Scientist: The target is the HicA toxin of a Paenibacillus toxin-antitoxin system.

Its sequence, which may cover just one domain, is: MSKQMSEHEAFELEKLDIERLVEQGYRICSVREHLEGAHVTWAHPDFPGENVEQHVGTASGRKWFSHILIRQLQEQRSA

The starting nanobody, numbered sequentially like the target, is: QVQLVESGGGLVQAGGSLRLSCAASGFTLSTANTHWYRQAPGKEREWVAAISSRDGSAHYADSVKGRFTISRDNAKNTVYLQMNSLKPEDTAVYYCNVLATLSGGRIRSYWGQGTQVTVSS

Folding the sequences together gives this model.
Amino acid sequence: MSKQMSEHEAFELEKLDIERLVEQGYRICSVREHLEGAHVTWAHPDFPGENVEQHVGTASGRKWFSHILIRQLQEQRSA
Amino acid sequence: QVQLVESGGGLVQAGGSLRLSCAASGFTLSTANTHWYRQAPGKEREWVAAISSRDGSAHYADSVKGRFTISRDNAKNTVYLQMNSLKPEDTAVYYCNVLATLSGGRIRSYWGQGTQVTVSS
Repeated sequence: MSKQMSEHEAFELEKLDIERLVEQGYRICSVREHLEGAHVTWAHPDFPGENVEQHVGTASGRKWFSHILIRQLQEQRSA
Repeated sequence: QVQLVESGGGLVQAGGSLRLSCAASGFTLSTANTHWYRQAPGKEREWVAAISSRDGSAHYADSVKGRFTISRDNAKNTVYLQMNSLKPEDTAVYYCNVLATLSGGRIRSYWGQGTQVTVSS
């Protein structure tokens, strides 16, 4: 990757994966932080045992899945 | 059936170069982001690089920036990882990974079997 690639372009890569997961009904079930980013684990209530692991390395990508997680928690409290 | 096959690993001296390939069948690599991960013995799997399905732009872990280059050849349905200035700490099994959308709305993570890279001092 060129050093000229913006964080916006890197975020768009992460956003594509995140939006596909949300669109298909996946929900975040765990997040593990480490030095070079976050490993996010997604689960689907209809497909037990078929979790999906995703790397999210940009600050914007981490903010994006954090908003999704907050909405998930709000939905659980409203139920 | 989606299958990913990595190749190009081997034994190389520090400072040397290798090019890894990830060839796909049953799946068009340009339709999803492709990731490279690596795993050294006794350690957790570590993300290395990715190439965007949308425009081919690439993102790298800090530990490999400036040394590794990811690219895609759509005609061969293959993603490459060019690894230059290799160091002993790059020693690992390297895996490629995609998130494929399947019928019924399933998303499934596919991994190849991996290719061993060993960098000697």

Colleague: All the structures and binding outcomes we discuss are computed predictions, not measurements.

Scientist: Is the R106D design better, worse or the same as the starting nanobody?

Colleague: Far worse, by prediction. The binder's Arg106, in CDR3, lies against the target's Phe47 and Glu50 and forms a salt bridge with the latter. With aspartate, no reliable binding mode emerges, probably because a short, negative side chain replaces attraction with repulsion.

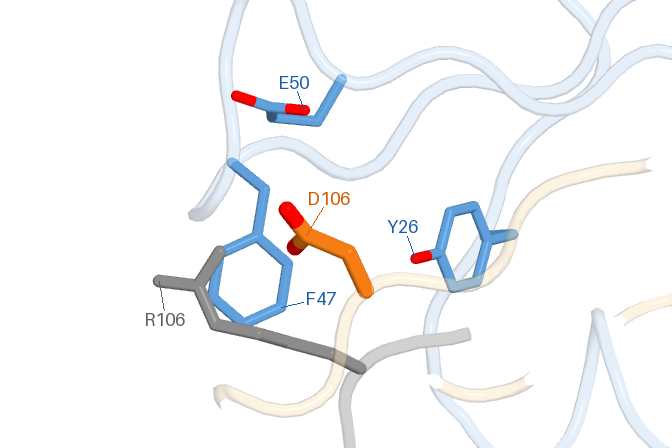
R106D beside target Tyr26, Phe47 and Glu50, with the old side chain gray, the new one orange and target residues blue. In every panel, a dashed line is a polar contact in that particular model; the text counts only contacts that most of the models share.

Scientist: Does S53D+A100S+I107L make it a better binder?

Colleague: Yes, it is predicted to, and it becomes the baseline. In CDR2, Ser53 only grazes the target's Leu16, whereas Asp53 makes a salt bridge with target Arg20. In CDR3, Ser100 loses alanine's faint touch on that arginine. Leu107 still rests against target Arg20, Leu21 and Gln24, trading its packing against Tyr26 for an extra backbone hydrogen bond to Gln24. The binder also shifts, so no single mutation can take the credit.

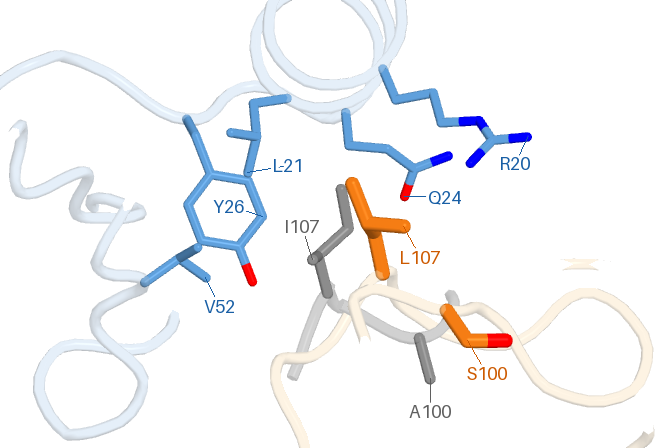
I107L and A100S, with target Arg20, Leu21, Gln24 and Tyr26.

Scientist: What does L99F do to binding?

Colleague: It weakens predicted binding sharply. The binder's Leu99, in CDR3, nestles among target Asp17, Leu21 and Val52, between a helix and a strand. Phenylalanine leaves the complex without a dependable arrangement. Its rigid ring is presumably too bulky for that space.

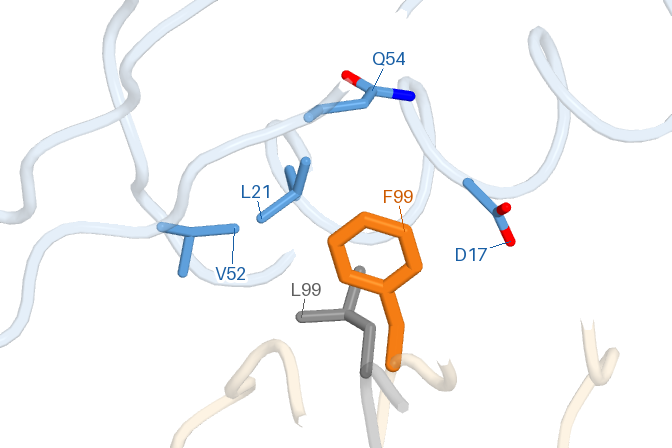
L99F, with target Asp17, Leu21, Val52 and Gln54.

Scientist: How does D53S+L99I+L107I affect recognition of the target?

Colleague: Modelled recognition suffers badly. The binder's Ser53 loses the salt bridge to target Arg20, and Ile99 keeps only Val52 of leucine's three target partners. Ile107 retains Leu107's contacts, but the binder moves and its CDR2 meets the target's N-terminus. Isoleucine branches closer to the backbone and may fit position 99 poorly, though this design doesn't isolate that.

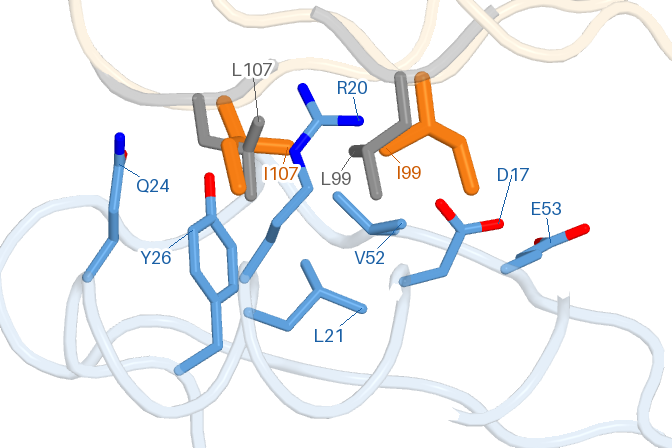
L107I and L99I, with target Asp17, Arg20, Leu21, Gln24 and Val52.

Scientist: True or false: relative to the baseline, S52G would favor binding.

Colleague: False; it is predicted to disfavor binding strongly. The binder's Ser52 just brushes Leu13 on the target helix, yet with glycine no convincing complex forms. So light a contact doesn't explain the loss. Glycine may make CDR2 too flexible.

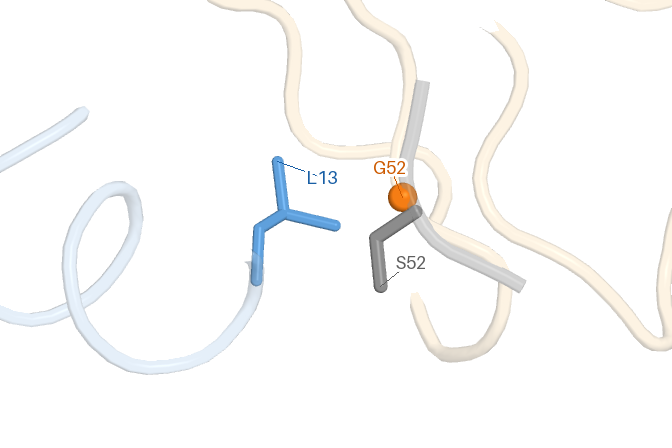
S52G, with target Leu13.

Scientist: Would you keep S100A or drop it?

Colleague: Keep it; predicted binding improves, giving a new baseline. Neither serine nor alanine at this CDR3 position holds a steady contact with the target, so any benefit is probably indirect. Restoring alanine also suggests that A100S was not the helpful part of the earlier triple mutation.

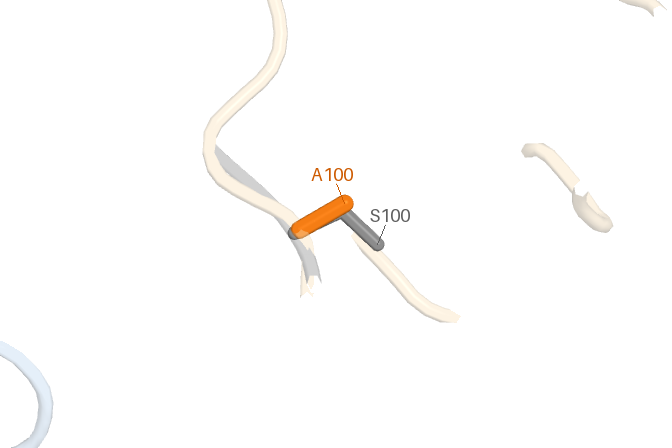
S100A, with no target residue near enough to draw.

Scientist: Is D55S better, worse or the same?

Colleague: About the same in the predictions, so Asp55 stays. Serine removes a like-charge encounter between this CDR2 residue and the target's Glu9. Meanwhile, target Arg20 loses its salt bridge with binder Asp53 and gains a hydrogen bond to the backbone of binder Leu99. These changes may cancel, or each may matter little.

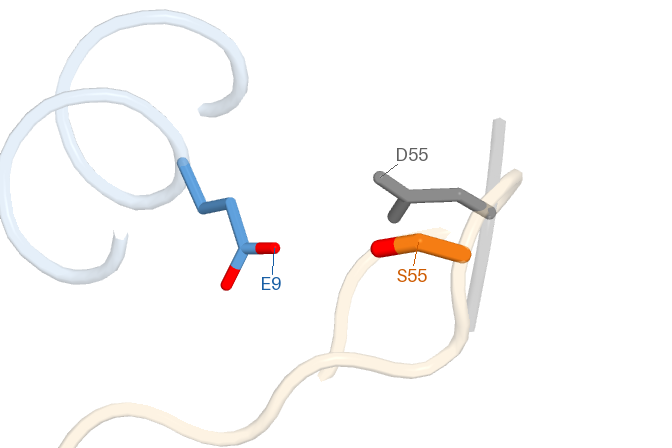
D55S, with target Glu9.

Scientist: Does D53E+R106I+L107I improve the binder?

Colleague: No, it makes a much worse one, by prediction. The binder's Glu53 fails to keep the salt bridge to target Arg20. Ile106 touches target Phe47 and Glu50 but has no charge to pair with the glutamate. Ile107 adds packing against target Tyr26 and Val52 while losing its backbone bond to Gln24, and the binder shifts. The cause can't be singled out, but the result fits a preference for arginine at 106.

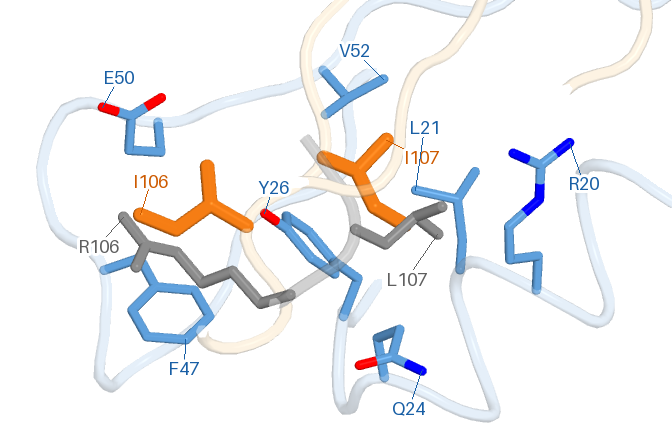
L107I and R106I, with target Gln24, Tyr26, Phe47, Glu50 and Val52.

Scientist: What happens to binding with N33F?

Colleague: It is expected to weaken. The binder's Asn33, in CDR1, leans on target Leu13 and hydrogen-bonds to Asp17. Phenylalanine keeps the Leu13 contact and reaches target Met5, but cannot make that bond. Binder Asp53 and His59 also lose their grip on the helix. A small polar side chain seems to suit this spot better.

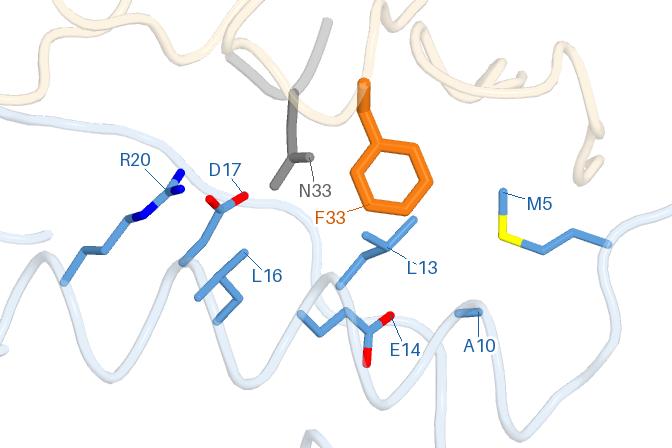
N33F, with target Met5, Leu13 and Asp17.

Scientist: Could you help me understand how L107P affects recognition?

Colleague: Predicted recognition suffers greatly. The binder's Leu107 covers target Arg20, Leu21 and Gln24, while its backbone hydrogen-bonds to Gln24 and Tyr26. With proline, the binder finds no trustworthy placement. Proline lacks an amide hydrogen and constrains the backbone, so it likely spoils both bonding and packing.

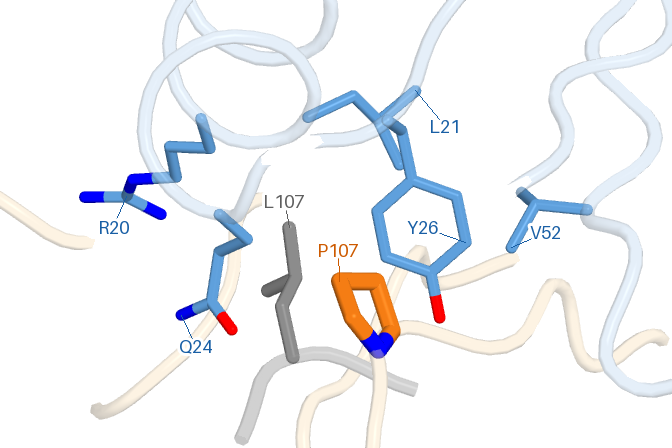
L107P, with target Arg20, Leu21, Gln24 and Tyr26.

Scientist: True or false: S109F would favor binding.

Colleague: False; the computed effect is a large loss. The binder's Ser109, in CDR3, sits against Val52 on a target strand. Phenylalanine also reaches target Gln54, but the binder repositions. Its framework residues Glu44 and Trp47 lose their contacts with target Arg32 and His55, respectively. The ring seems to win a local contact by disturbing the wider fit.

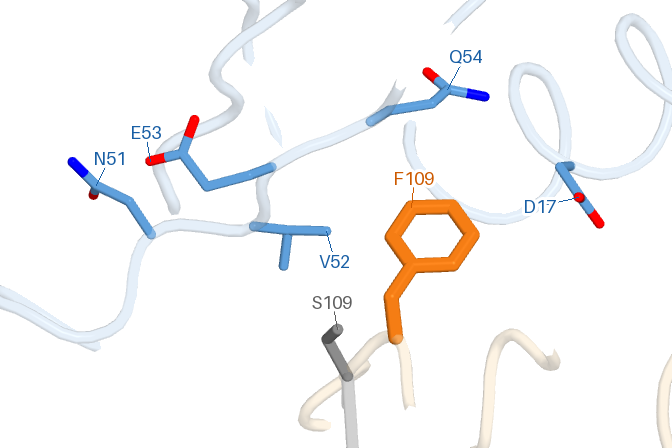
S109F, with target Val52, Glu53 and Gln54.

Scientist: Should we keep or drop R108N?

Colleague: Drop it; predicted binding falls steeply. The binder's Arg108, in CDR3, forms a salt bridge with target Glu50, whereas the shorter, neutral asparagine only skims Glu50 and Tyr26. Binder His35, Ala50 and His59 also pick up contacts along the target helix. The lost charge pair may contribute, but need not be the whole explanation.

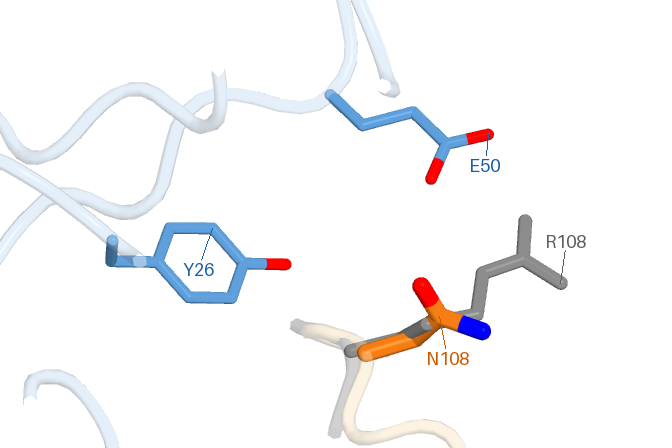
R108N, with target Tyr26 and Glu50.

Scientist: Does L102G come out better, worse or the same?

Colleague: Better in the predictions, and it becomes the baseline. Neither residue at this CDR3 position makes lasting contact with the target, so the contacts offer no explanation. Glycine might let the loop turn more easily, or remove an exposed hydrophobic side chain.

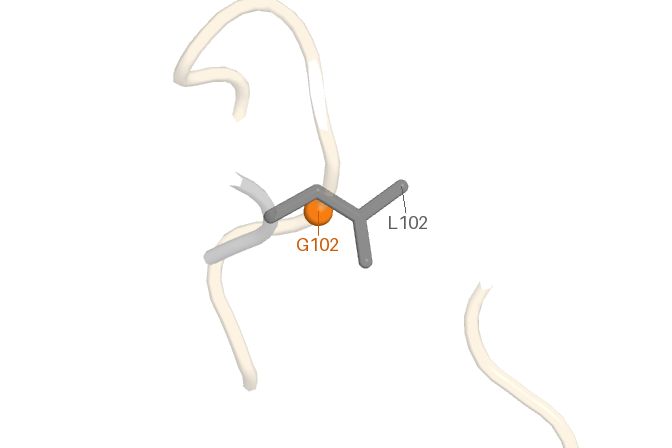
L102G, with no target residue near enough to draw.

Scientist: Does H59Y make a better binder?

Colleague: No, the predicted binder is worse. His59, at the end of CDR2, rests against target Glu9 and Ala10. Tyrosine keeps Ala10 but exchanges Glu9 for Met5. New backbone bonds form with the target's N-terminus, while binder Asn33, Asp53 and Arg54 lose their links to target Asp17, Arg20 and Leu16, respectively. The larger ring may unseat the binder from the helix.

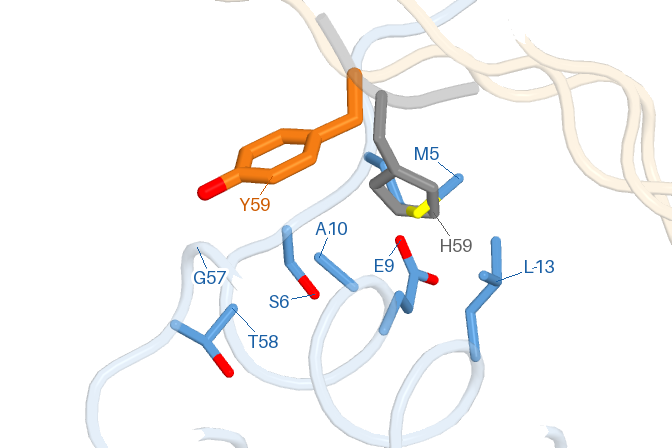
H59Y, with target Met5, Glu9, Ala10 and Leu13.

Scientist: What does D53G+G105R+R108Q do to binding?

Colleague: Nothing notable; predicted binding holds steady, and the baseline stands. The binder's Gly53 and Gln108 give up the salt bridges to target Arg20 and Glu50. In CDR3, Gly105 grazes target Gln24, while Arg105 finds no steady partner. So neither bridge is indispensable in this combination. Glutamine may suit position 108 better than asparagine, or Arg105 may compensate by preserving the loop's charge.

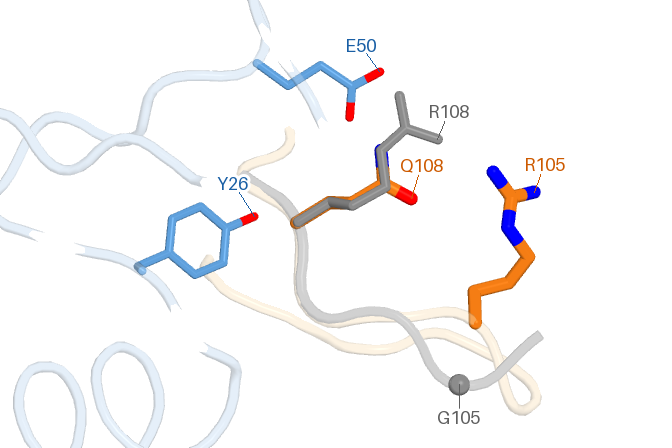
R108Q and G105R, with target Tyr26 and Glu50.

Scientist: How is recognition affected by D53N+L107I+S109H?

Colleague: It is predicted to suffer severely. In the baseline, these binder positions engage target Arg20, the patch around Leu21, and Val52. The mutant has no credible docked arrangement, so there are no new contacts to compare. Histidine may crowd position 109, as phenylalanine seems to, but the three mutations can't be separated.

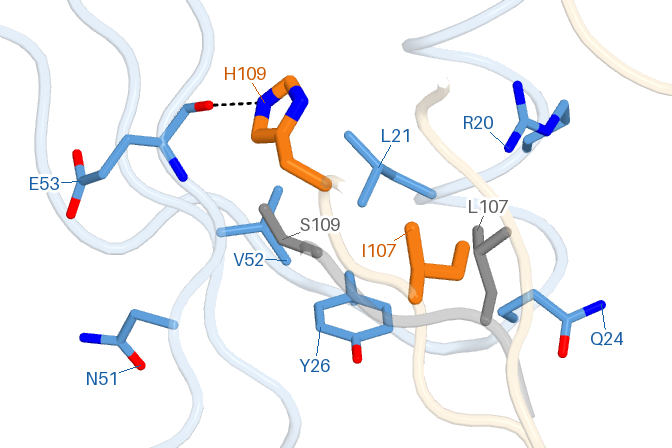
L107I and S109H, with target Arg20, Leu21, Gln24, Tyr26 and Val52.

Scientist: True or false: T31S would favor binding.

Colleague: False; predicted binding is essentially unaffected, and Thr31 stays. Both side chains at this CDR1 position make only glancing contact with target Arg20, so threonine's methyl group probably contributes little.

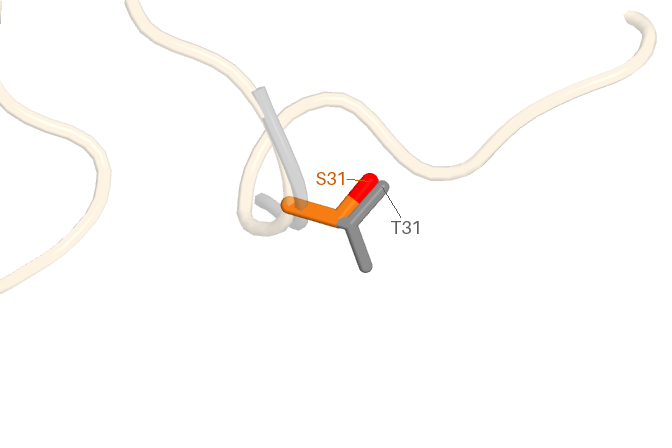
T31S, with no target residue near enough to draw.

Scientist: Would you keep A58T or drop it?

Colleague: Either would do, since predicted binding hardly shifts; the baseline keeps alanine. Neither side chain at this CDR2 position holds on to the target. Binder Arg54 loses its contact with target Leu16, at no apparent cost.

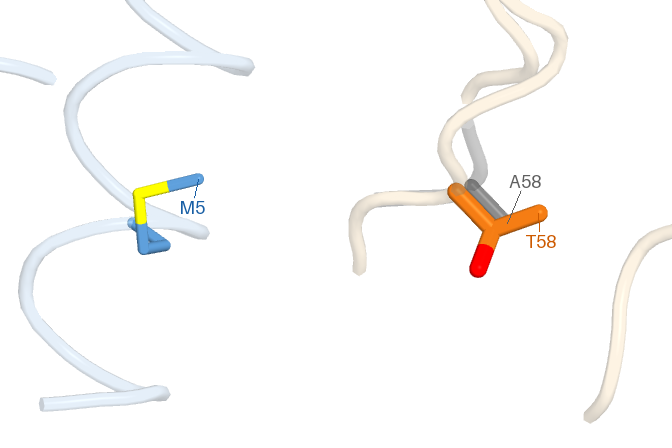
A58T, with target Met5.

Scientist: Which design is best overall?

Colleague: The one carrying S53D+L102G+I107L. It is predicted to bind far better than the starting nanobody, with a confidently modelled interface.

Its sequence is: QVQLVESGGGLVQAGGSLRLSCAASGFTLSTANTHWYRQAPGKEREWVAAISDRDGSAHYADSVKGRFTISRDNAKNTVYLQMNSLKPEDTAVYYCNVLATGSGGRLRSYWGQGTQVTVSS

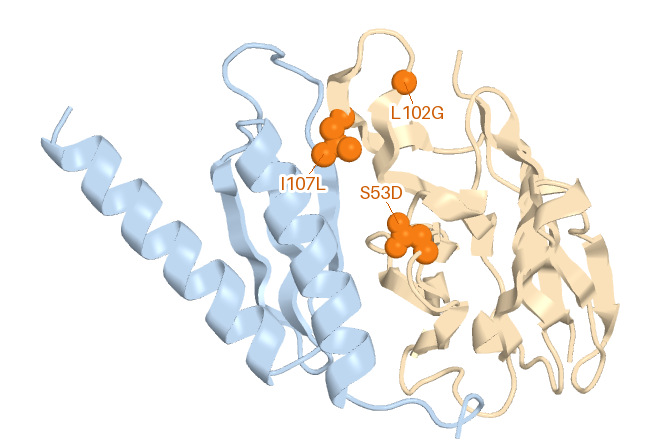
The whole final complex, with the target pale blue, the binder pale orange and side chains that differ from the start as orange spheres.

Scientist: So what does this target want from a binder?

Colleague: The predictions favor a CDR3 that fits closely between the target's helix and the neighboring strand and loops. That means leucine at binder position 99, against target Leu21 and Val52, and an aliphatic residue at 107 whose backbone can bond to Gln24 and Tyr26. Leucine is the choice there, though it is never compared with isoleucine alone. Binder Arg106 and Arg108 suit the target's acidic Glu50, although glutamine at 108 is tolerated in one combination.

Along the target helix, the predictions favor binder Asn33 bonding to Asp17 and His59 lying against Glu9 and Ala10. Binder Asp53 pairs with target Arg20 but appears replaceable. From the framework, Glu44 pairs with target Arg32, while Tyr37 and Trp47 meet target His55, though none is tested by mutation. Away from direct contact, alanine is preferred at binder position 100 and glycine at 102.

The changes to avoid in the binder, by these predictions, are larger aromatic side chains at 33, 59, 99 and 109, negative charge at 106, proline at 107, asparagine at 108 and glycine at 52.